User: The target is the ribosomal processing cysteine protease Prp from Eubacteriales: MTRVRIDKSGLGRDIYITGHCANENSGSAEATLVCAAMTTLAQTIAQNVFDSEDTGDTDIIDVTLRSGQAVISYVTDDDGLNTVVDGICKGFDMLEENYPEYVSCCRSER

The starting design is an 88-residue minibinder: NPEELKEKAKEIVELIKKAHANALKSLIKMAEEAEDVSKELLEKVVALIILAFEEYLEAIKKQYGPVDTESALEELKELAKSEIDGFQ

Modelled complex:
């Protein structure tokens, strides 16, 4: 199971993704593809955060992307970045709704 | 300022579309490498990501006011179709 935690504040987002690596797959094509989708969504969030840091609007606290663990944590003055990130995170919700045996999402606000 | 908000909405719609397009391209590439993923399963998961994008475009209109979201949605659907048609 892949677990997503999204902590939202007025200043930014802290996103934590933990779970199965590819070699821990139980041999289901479904599990493999859902995990790939989770990875691509996390990578896409990270790229948008890096792009926003380049313009000077965003300070990165942590971006770690490795097998079984992703952390994306930033603060920003750019409401646009938060809107884009929230939009990508909608993908996690849709995956959980359709594949609850593989994906669990939780959210908090500060 | 209504004109600034309108331009920001257009910019955000384009950024979200590009983000989802990149995610879909990467997903399809990973699916090709996995060997056991059927075209039907790939289509299902891609449709879920497109649906998430569509739902979020409605939220953009609520937050930033009316903006052309239909063009962005059609572009993403067309990209997904093109990539999936190339899937073995």
């Amino acid at each position: 199971m892949t677990r997503v935690r999204i902590d939202k504040s007025g200043l930014g987002r802290d996103i934590y993704i933990t779970g199965h690596c590819a070699n821990e797959n139980s041999g289901s094509a479904e599990a493999t593809l859902v995990c790939a989708a989770m990875t691509t969504l996390a990578q896409t969030i990270a790229q948008n955060v890096f792009d926003s840091e380049d313009t000077g609007d965003t300070d990165i606290i942590d971006v770690t992307l490795r097998s079984g663990q992703a952390v994306i944590s930033y603060v920003t003055d750019d409401d646009g970045l938060n809107t884009v990130v929230d939009g990508i995170c909608k993908g996690f919700d849709m995956l959980e709704e359709n594949y609850p045996e593989y994906v669990s999402c939780c959210r908090s606000e500060r | 300022n209504p004109e600034e908000l309108k331009e920001k909405a257009k910019e955000i719609v384009e950024l979200i579309k590009k983000a989802h397009a990149n995610a879909l391209k990467s997903l399809i590439k990973m699916a090709e490498e996995a060997e056991d993923v059927s075209k039907e399963l790939l289509e299902k998961v891609v449709a879920l990501i497109i649906l998430a994008f569509e739902e979020y475009l409605e939220a953009i209109k609520k937050q930033y006011g009316p903006v052309d979201t239909e063009s962005a949605l059609e572009e993403l659907k067309e990209l997904a179709k093109s990539e999936i048609d190339g899937f073995q």

How does it sit on the target?

Model: The structures and binding effects described here are model predictions, and experiments might show something different.

Two binder helices lie across a largely helical target surface. Along helix 1, I12, L15, I16, A19 and H20 cover the target's G80, T83, V84 and I88, while S26, L27 and M30 meet the target stretch from L33 to T40. The connecting loop and the beginning of helix 2 gather around target A29 and L33. Helix 2 continues past target Y99, N98 and M94, with binder E55 forming a salt bridge to target K90 and binder Y56 lying over target G87.

User: What happens with H20→W/E55→P?

Model: The calculation strongly disfavors this pair. Originally, H20 rests against target I88 and E55 meets target K90 and M94; afterward, the binder cannot be placed reliably. Tryptophan may crowd the interface and proline may disrupt helix 2, but their effects cannot be separated. The start remains the working design.

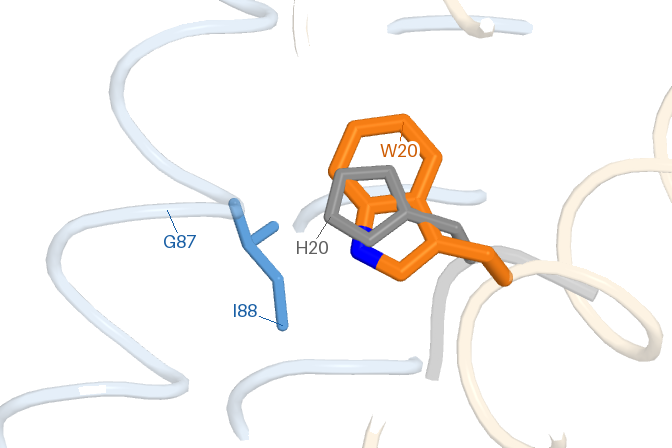
H20→W beside target G87 and I88, with the old side chain gray, the new one orange and target residues blue. These views use one predicted model apiece and draw its polar contacts as dashes; the text goes by what most predictions agree on, which may be fewer bonds.

User: How about A23→I/L48→Y?

Model: This pair is favored, and both mutations enter the working design. On helix 1, alanine hardly reaches target T40, L41 and T44, whereas isoleucine sits against them and I88. On helix 2, tyrosine keeps leucine's contacts with target N98 and Y99, adds M94 and hydrogen-bonds to N98. Both larger side chains plausibly fill unused space. Binder K8 also gains a salt bridge to target D79.

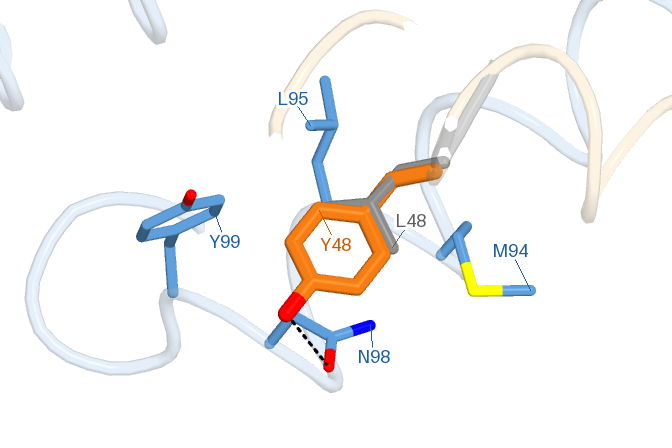
L48→Y among target M94, L95, N98 and Y99.

User: What does I60→V do?

Model: It is favored by the calculation and carried forward. Either side chain at this helix 2 position only grazes target T83, so the contacts do not explain the gain.

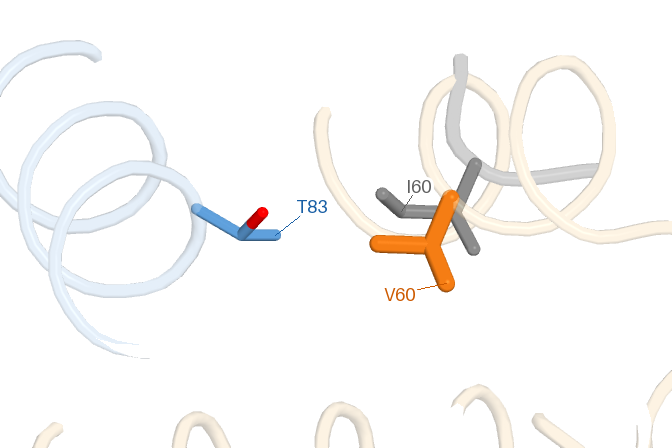
I60→V near target T83.

User: And Y48→L?

Model: The reversal is disfavored, so tyrosine stays. Leucine still meets target N98 and Y99 but gives up M94 and the hydrogen bond to N98. Contacts gained by binder D36 and E55 apparently do not compensate. This trial isolates position 48 and suggests that tyrosine's reach and hydrogen bonding are useful there.

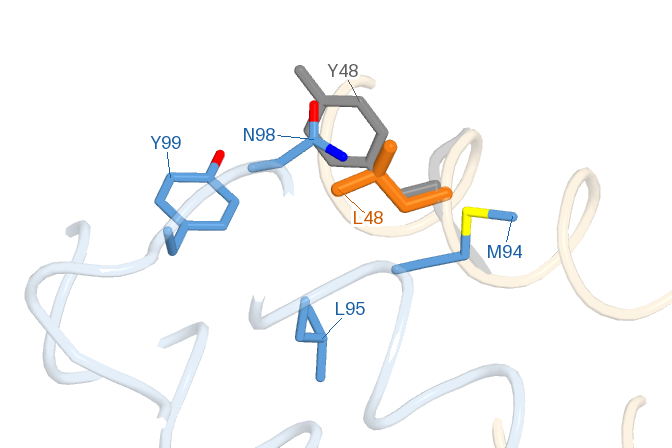
Y48→L with target M94, L95, N98 and Y99.

User: How does I23→V fare?

Model: The calculation disfavors it heavily. Valine, one carbon smaller, keeps target T40, L41 and T44 but no longer reaches I88. Binder E55 also loses its salt bridge to target K90, while binder Y56 gains contact with that lysine. Isoleucine probably fills the space between the target helices better, and it is retained.

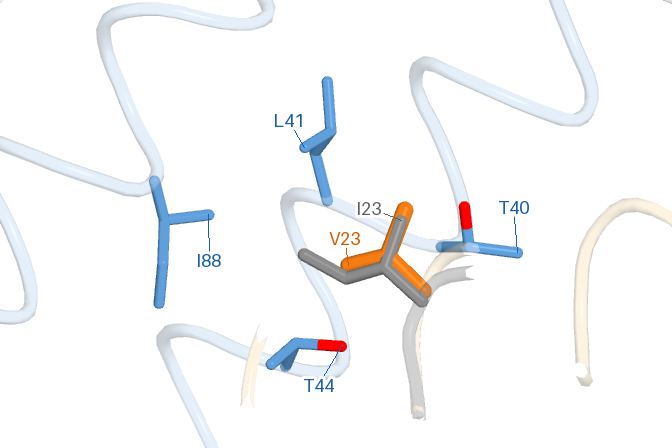
I23→V amid target T40, L41, T44 and I88.

User: What about V45→W/A52→D?

Model: This combination is strongly disfavored and set aside. In the working design, these helix 2 residues lie against the target, V45 at L33 and Y99, A52 at K90 and M94. The variant has no dependable predicted arrangement. A bulky ring may not fit, and burying aspartate's charge may be costly; either or both could be responsible.

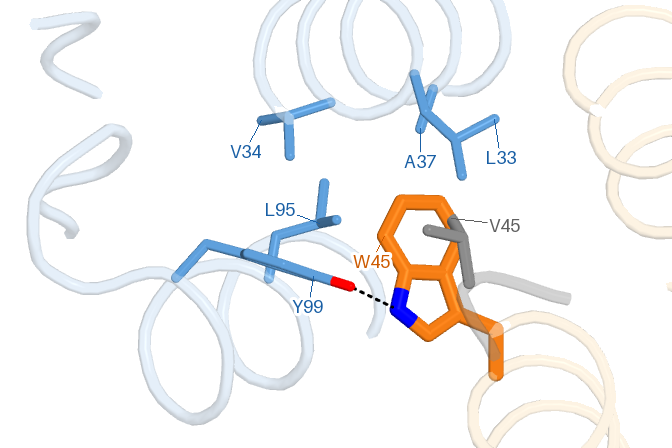
V45→W near target L33, V34, A37, L95 and Y99.

User: What comes of I16→A?

Model: It is disfavored by a wide margin, and isoleucine remains. I16 on helix 1 rests on target V84, which alanine scarcely reaches. Binder L15 also loses V84, and binder E55 loses its salt bridge to target K90. The cost may come from these wider changes as well as from the smaller side chain.

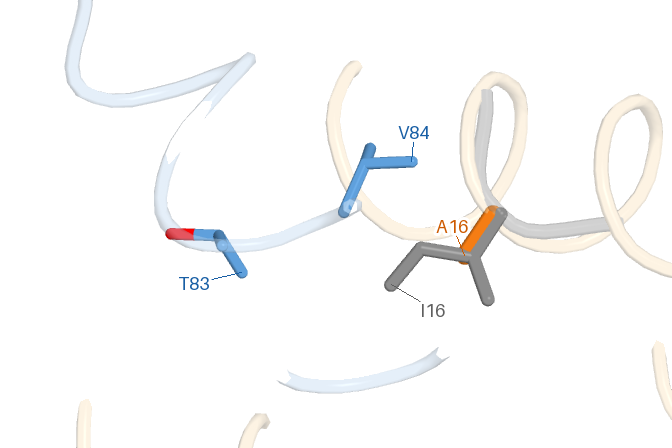
I16→A beside target T83 and V84.

User: And Y56→S?

Model: The calculation favors serine, which joins the working design. Tyrosine on helix 2 covers target T83, D86 and G87 and hydrogen-bonds to the T83 backbone. Serine keeps only G87, but target T83 now gains a hydrogen bond with binder Q63 and contact with binder Y64. A small residue may let the helix settle differently over the glycine.

There are trades: binder K8 switches its salt bridge from target D79 to D78, binder I23 loses target I88, and binder E55 loses its bridge to target K90.

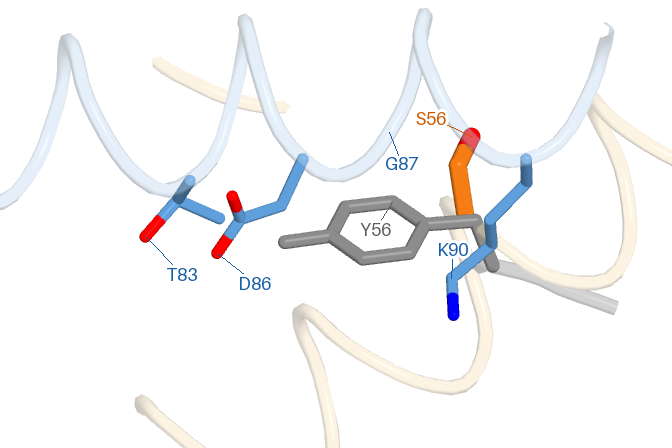
Y56→S facing target T83, D86, G87 and K90.

User: What is the effect of L41→K?

Model: Lysine is disfavored and is not kept. Early in helix 2, leucine nestles against target A29, E30 and L33, whereas lysine only brushes them. No salt bridge to E30 appears, which suggests that nonpolar packing matters more here than a nearby opposite charge.

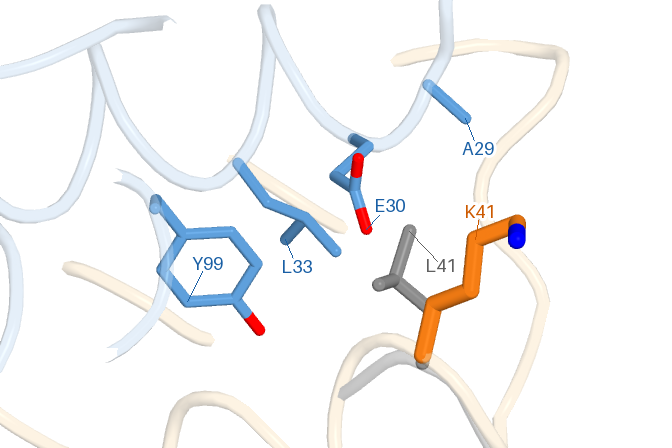
L41→K near target A29, E30, L33 and Y99.

User: How about H20→I?

Model: The calculation disfavors it, leaving histidine in place. Histidine lies against target I88, but isoleucine finds no lasting target contact. Binder K8 loses its bridge to target D78, although binder S56 gains a hydrogen bond to the target's G87 backbone. The flat ring may fit here better than a branched side chain, despite being more polar.

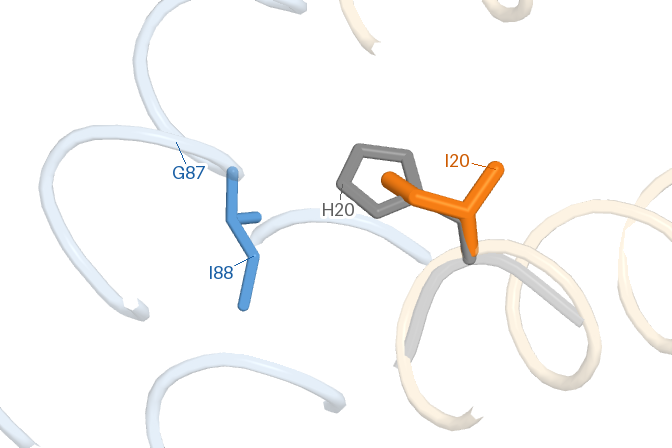
H20→I beside target G87 and I88.

User: What happens with D36→M/L42→M?

Model: Together they are disfavored, and neither is carried forward. In the loop, M36 extends aspartate's contact with target A29 to G27 and S28. On helix 2, M42 meets target L33 just as leucine does. The contacts offer no clear cause, though flexible methionines may cost more to hold in place than the extra coverage returns.

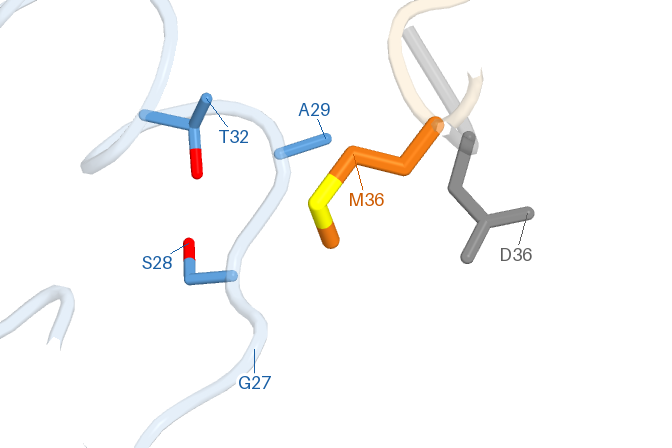
D36→M alongside target G27, S28, A29 and T32.

User: And I16→S?

Model: The calculation shows no real preference, so isoleucine stays. Serine barely reaches target V84, and binder L15 loses that contact too, much as with alanine. The alanine trial, however, has Y56 in the binder and also loses the salt bridge to target K90, which is already absent here. That different background may explain the contrast; a large hydrophobic residue at 16 is not always needed.

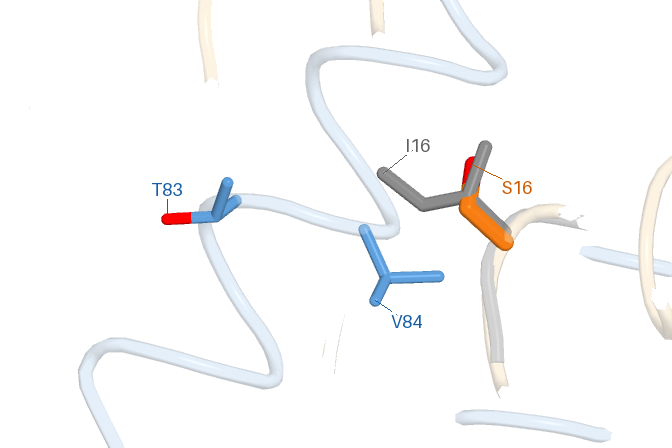
I16→S next to target T83 and V84.

User: What does V37→I do?

Model: It is neither favored nor disfavored, and valine remains. This loop residue keeps target L33 and, as isoleucine, also reaches A29 and T32. Extra contact at this edge seems to add little predicted binding strength.

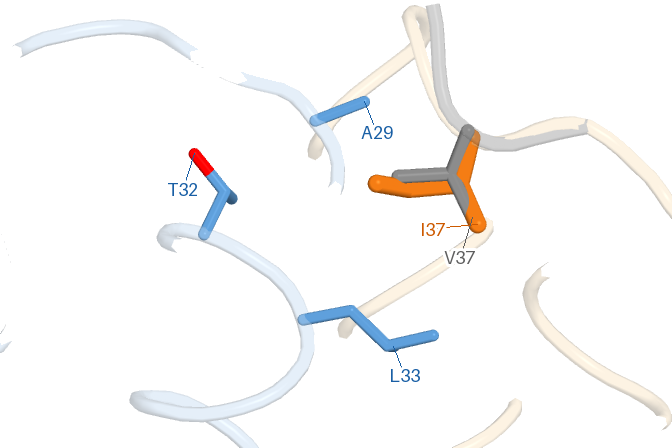
V37→I with target A29, T32 and L33.

User: How does E55→N fare?

Model: Asparagine is disfavored by the calculation, so glutamate is retained. Both only skim target K90 and M94. Elsewhere, binder I23 regains target I88 and binder S56 meets target K90, but binder K8 loses its bridge to target D78. Glutamate's negative charge may still complement K90 without a direct salt bridge, although the contacts do not establish that.

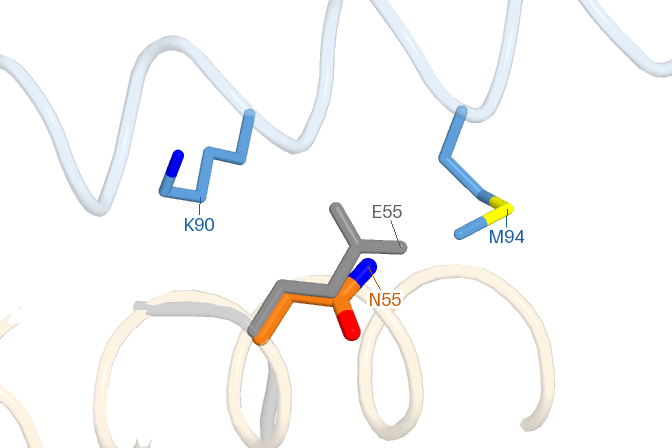
E55→N near target K90 and M94.

User: What about L51→I?

Model: The calculation treats the two about equally, and leucine stays. Both rest on target M94 from helix 2, so this hydrophobic contact seems tolerant of different branching.

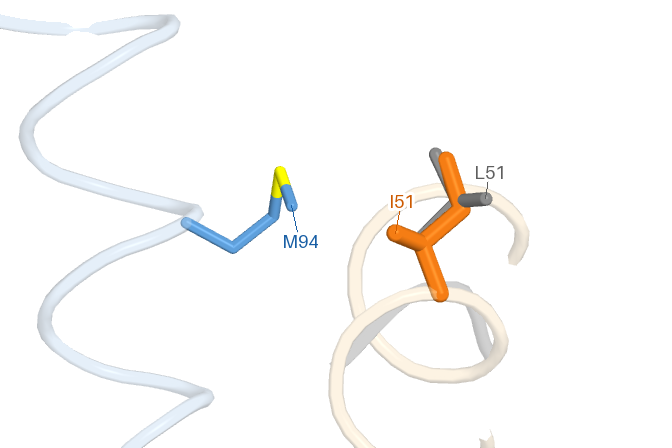
L51→I against target M94.

User: And S56→L?

Model: Leucine is strongly disfavored, so serine is kept. It still touches target G87, but on helix 1, L15 loses target V84, and A19 and H20 lose target I88. Bulk over the glycine may push the binder out of position, an inference consistent with serine also being preferred to tyrosine.

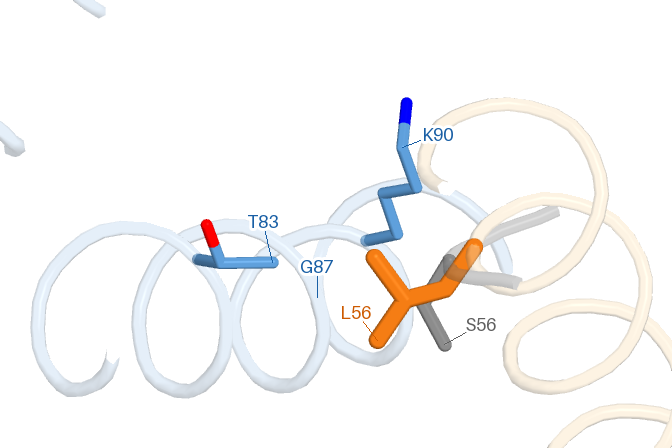
S56→L facing target T83, G87 and K90.

User: What comes of M30→R/Y48→E?

Model: The pair comes out about even in the calculation, leaving the working design unchanged. On helix 1, arginine keeps target A36, loses T40 and hydrogen-bonds to Q43. Glutamate at 48 keeps the hydrogen bond to target N98 but gives up M94 and Y99. Binder I23 and E55 gain contact with target I88 and M94, respectively. Gains may offset losses, so neither mutation can be called neutral alone.

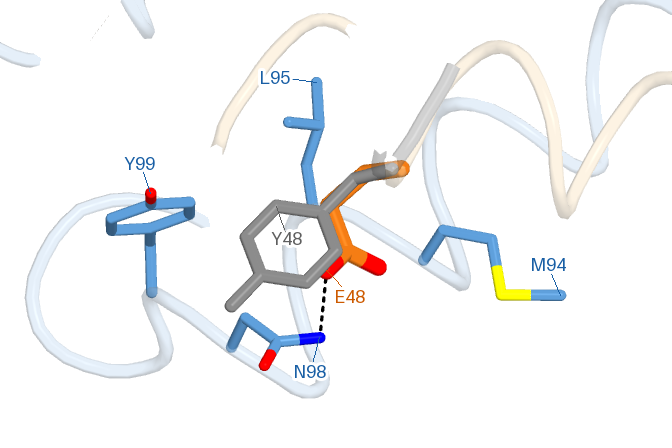
Y48→E among target M94, L95, N98 and Y99.

User: How about I16→V?

Model: The calculation is essentially indifferent, and isoleucine stays. Valine preserves the contact with target V84, while binder I23 regains target I88. Together with the serine result, this suggests that position 16 is permissive in this working design.

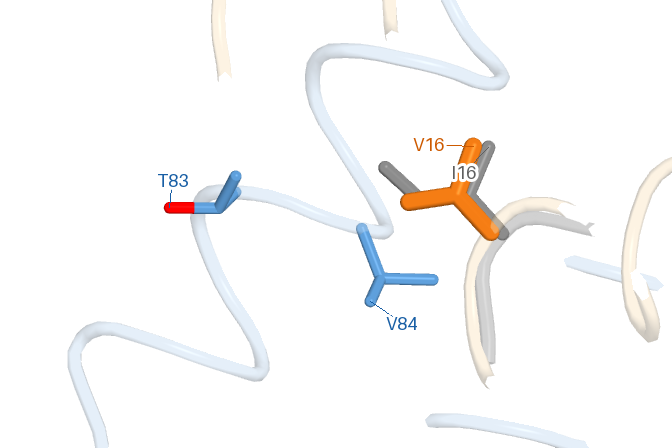
I16→V beside target T83 and V84.

User: Which design ranks best overall?

Model: The design carrying A23→I/L48→Y/Y56→S/I60→V is strongly favored over the start, and its interface is predicted with confidence. Its sequence is: NPEELKEKAKEIVELIKKAHANILKSLIKMAEEAEDVSKELLEKVVAYIILAFEESLEAVKKQYGPVDTESALEELKELAKSEIDGFQ

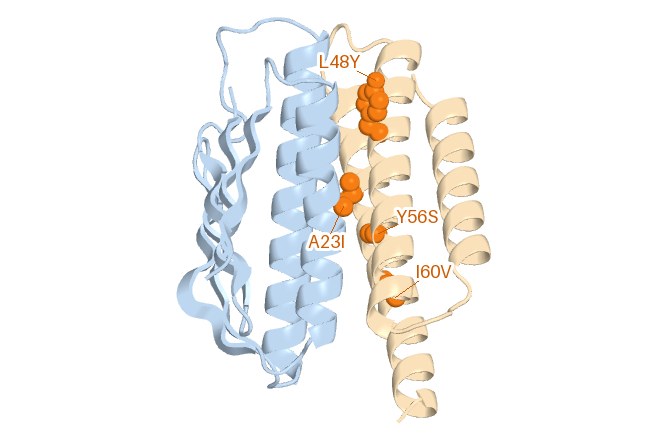
The whole final complex, with the target pale blue, the binder pale orange and side chains that differ from the start as orange spheres.

User: What does this target want from a binder?

Model: The predictions favor a mostly nonpolar face with carefully matched side-chain sizes. On helix 1, they prefer isoleucine at 23 against target T40, L41 and T44, and histidine over isoleucine at 20 against target I88. On helix 2, they prefer leucine at 41 beside target L33, tyrosine over leucine at 48 for packing and a hydrogen bond to target N98, and a small serine at 56 over target G87. Binder E55 and V60 are also favored, for less clear reasons.

Binder positions 37 and 51 accept isoleucine, while tolerance at 16 appears to depend on the surrounding design. The predictions argue against shortening 23, adding bulk at 56, placing lysine at 41 or putting methionines at both 36 and 42. They also strongly disfavor the pairs that combine an interface tryptophan with a helix proline or an aspartate facing the target.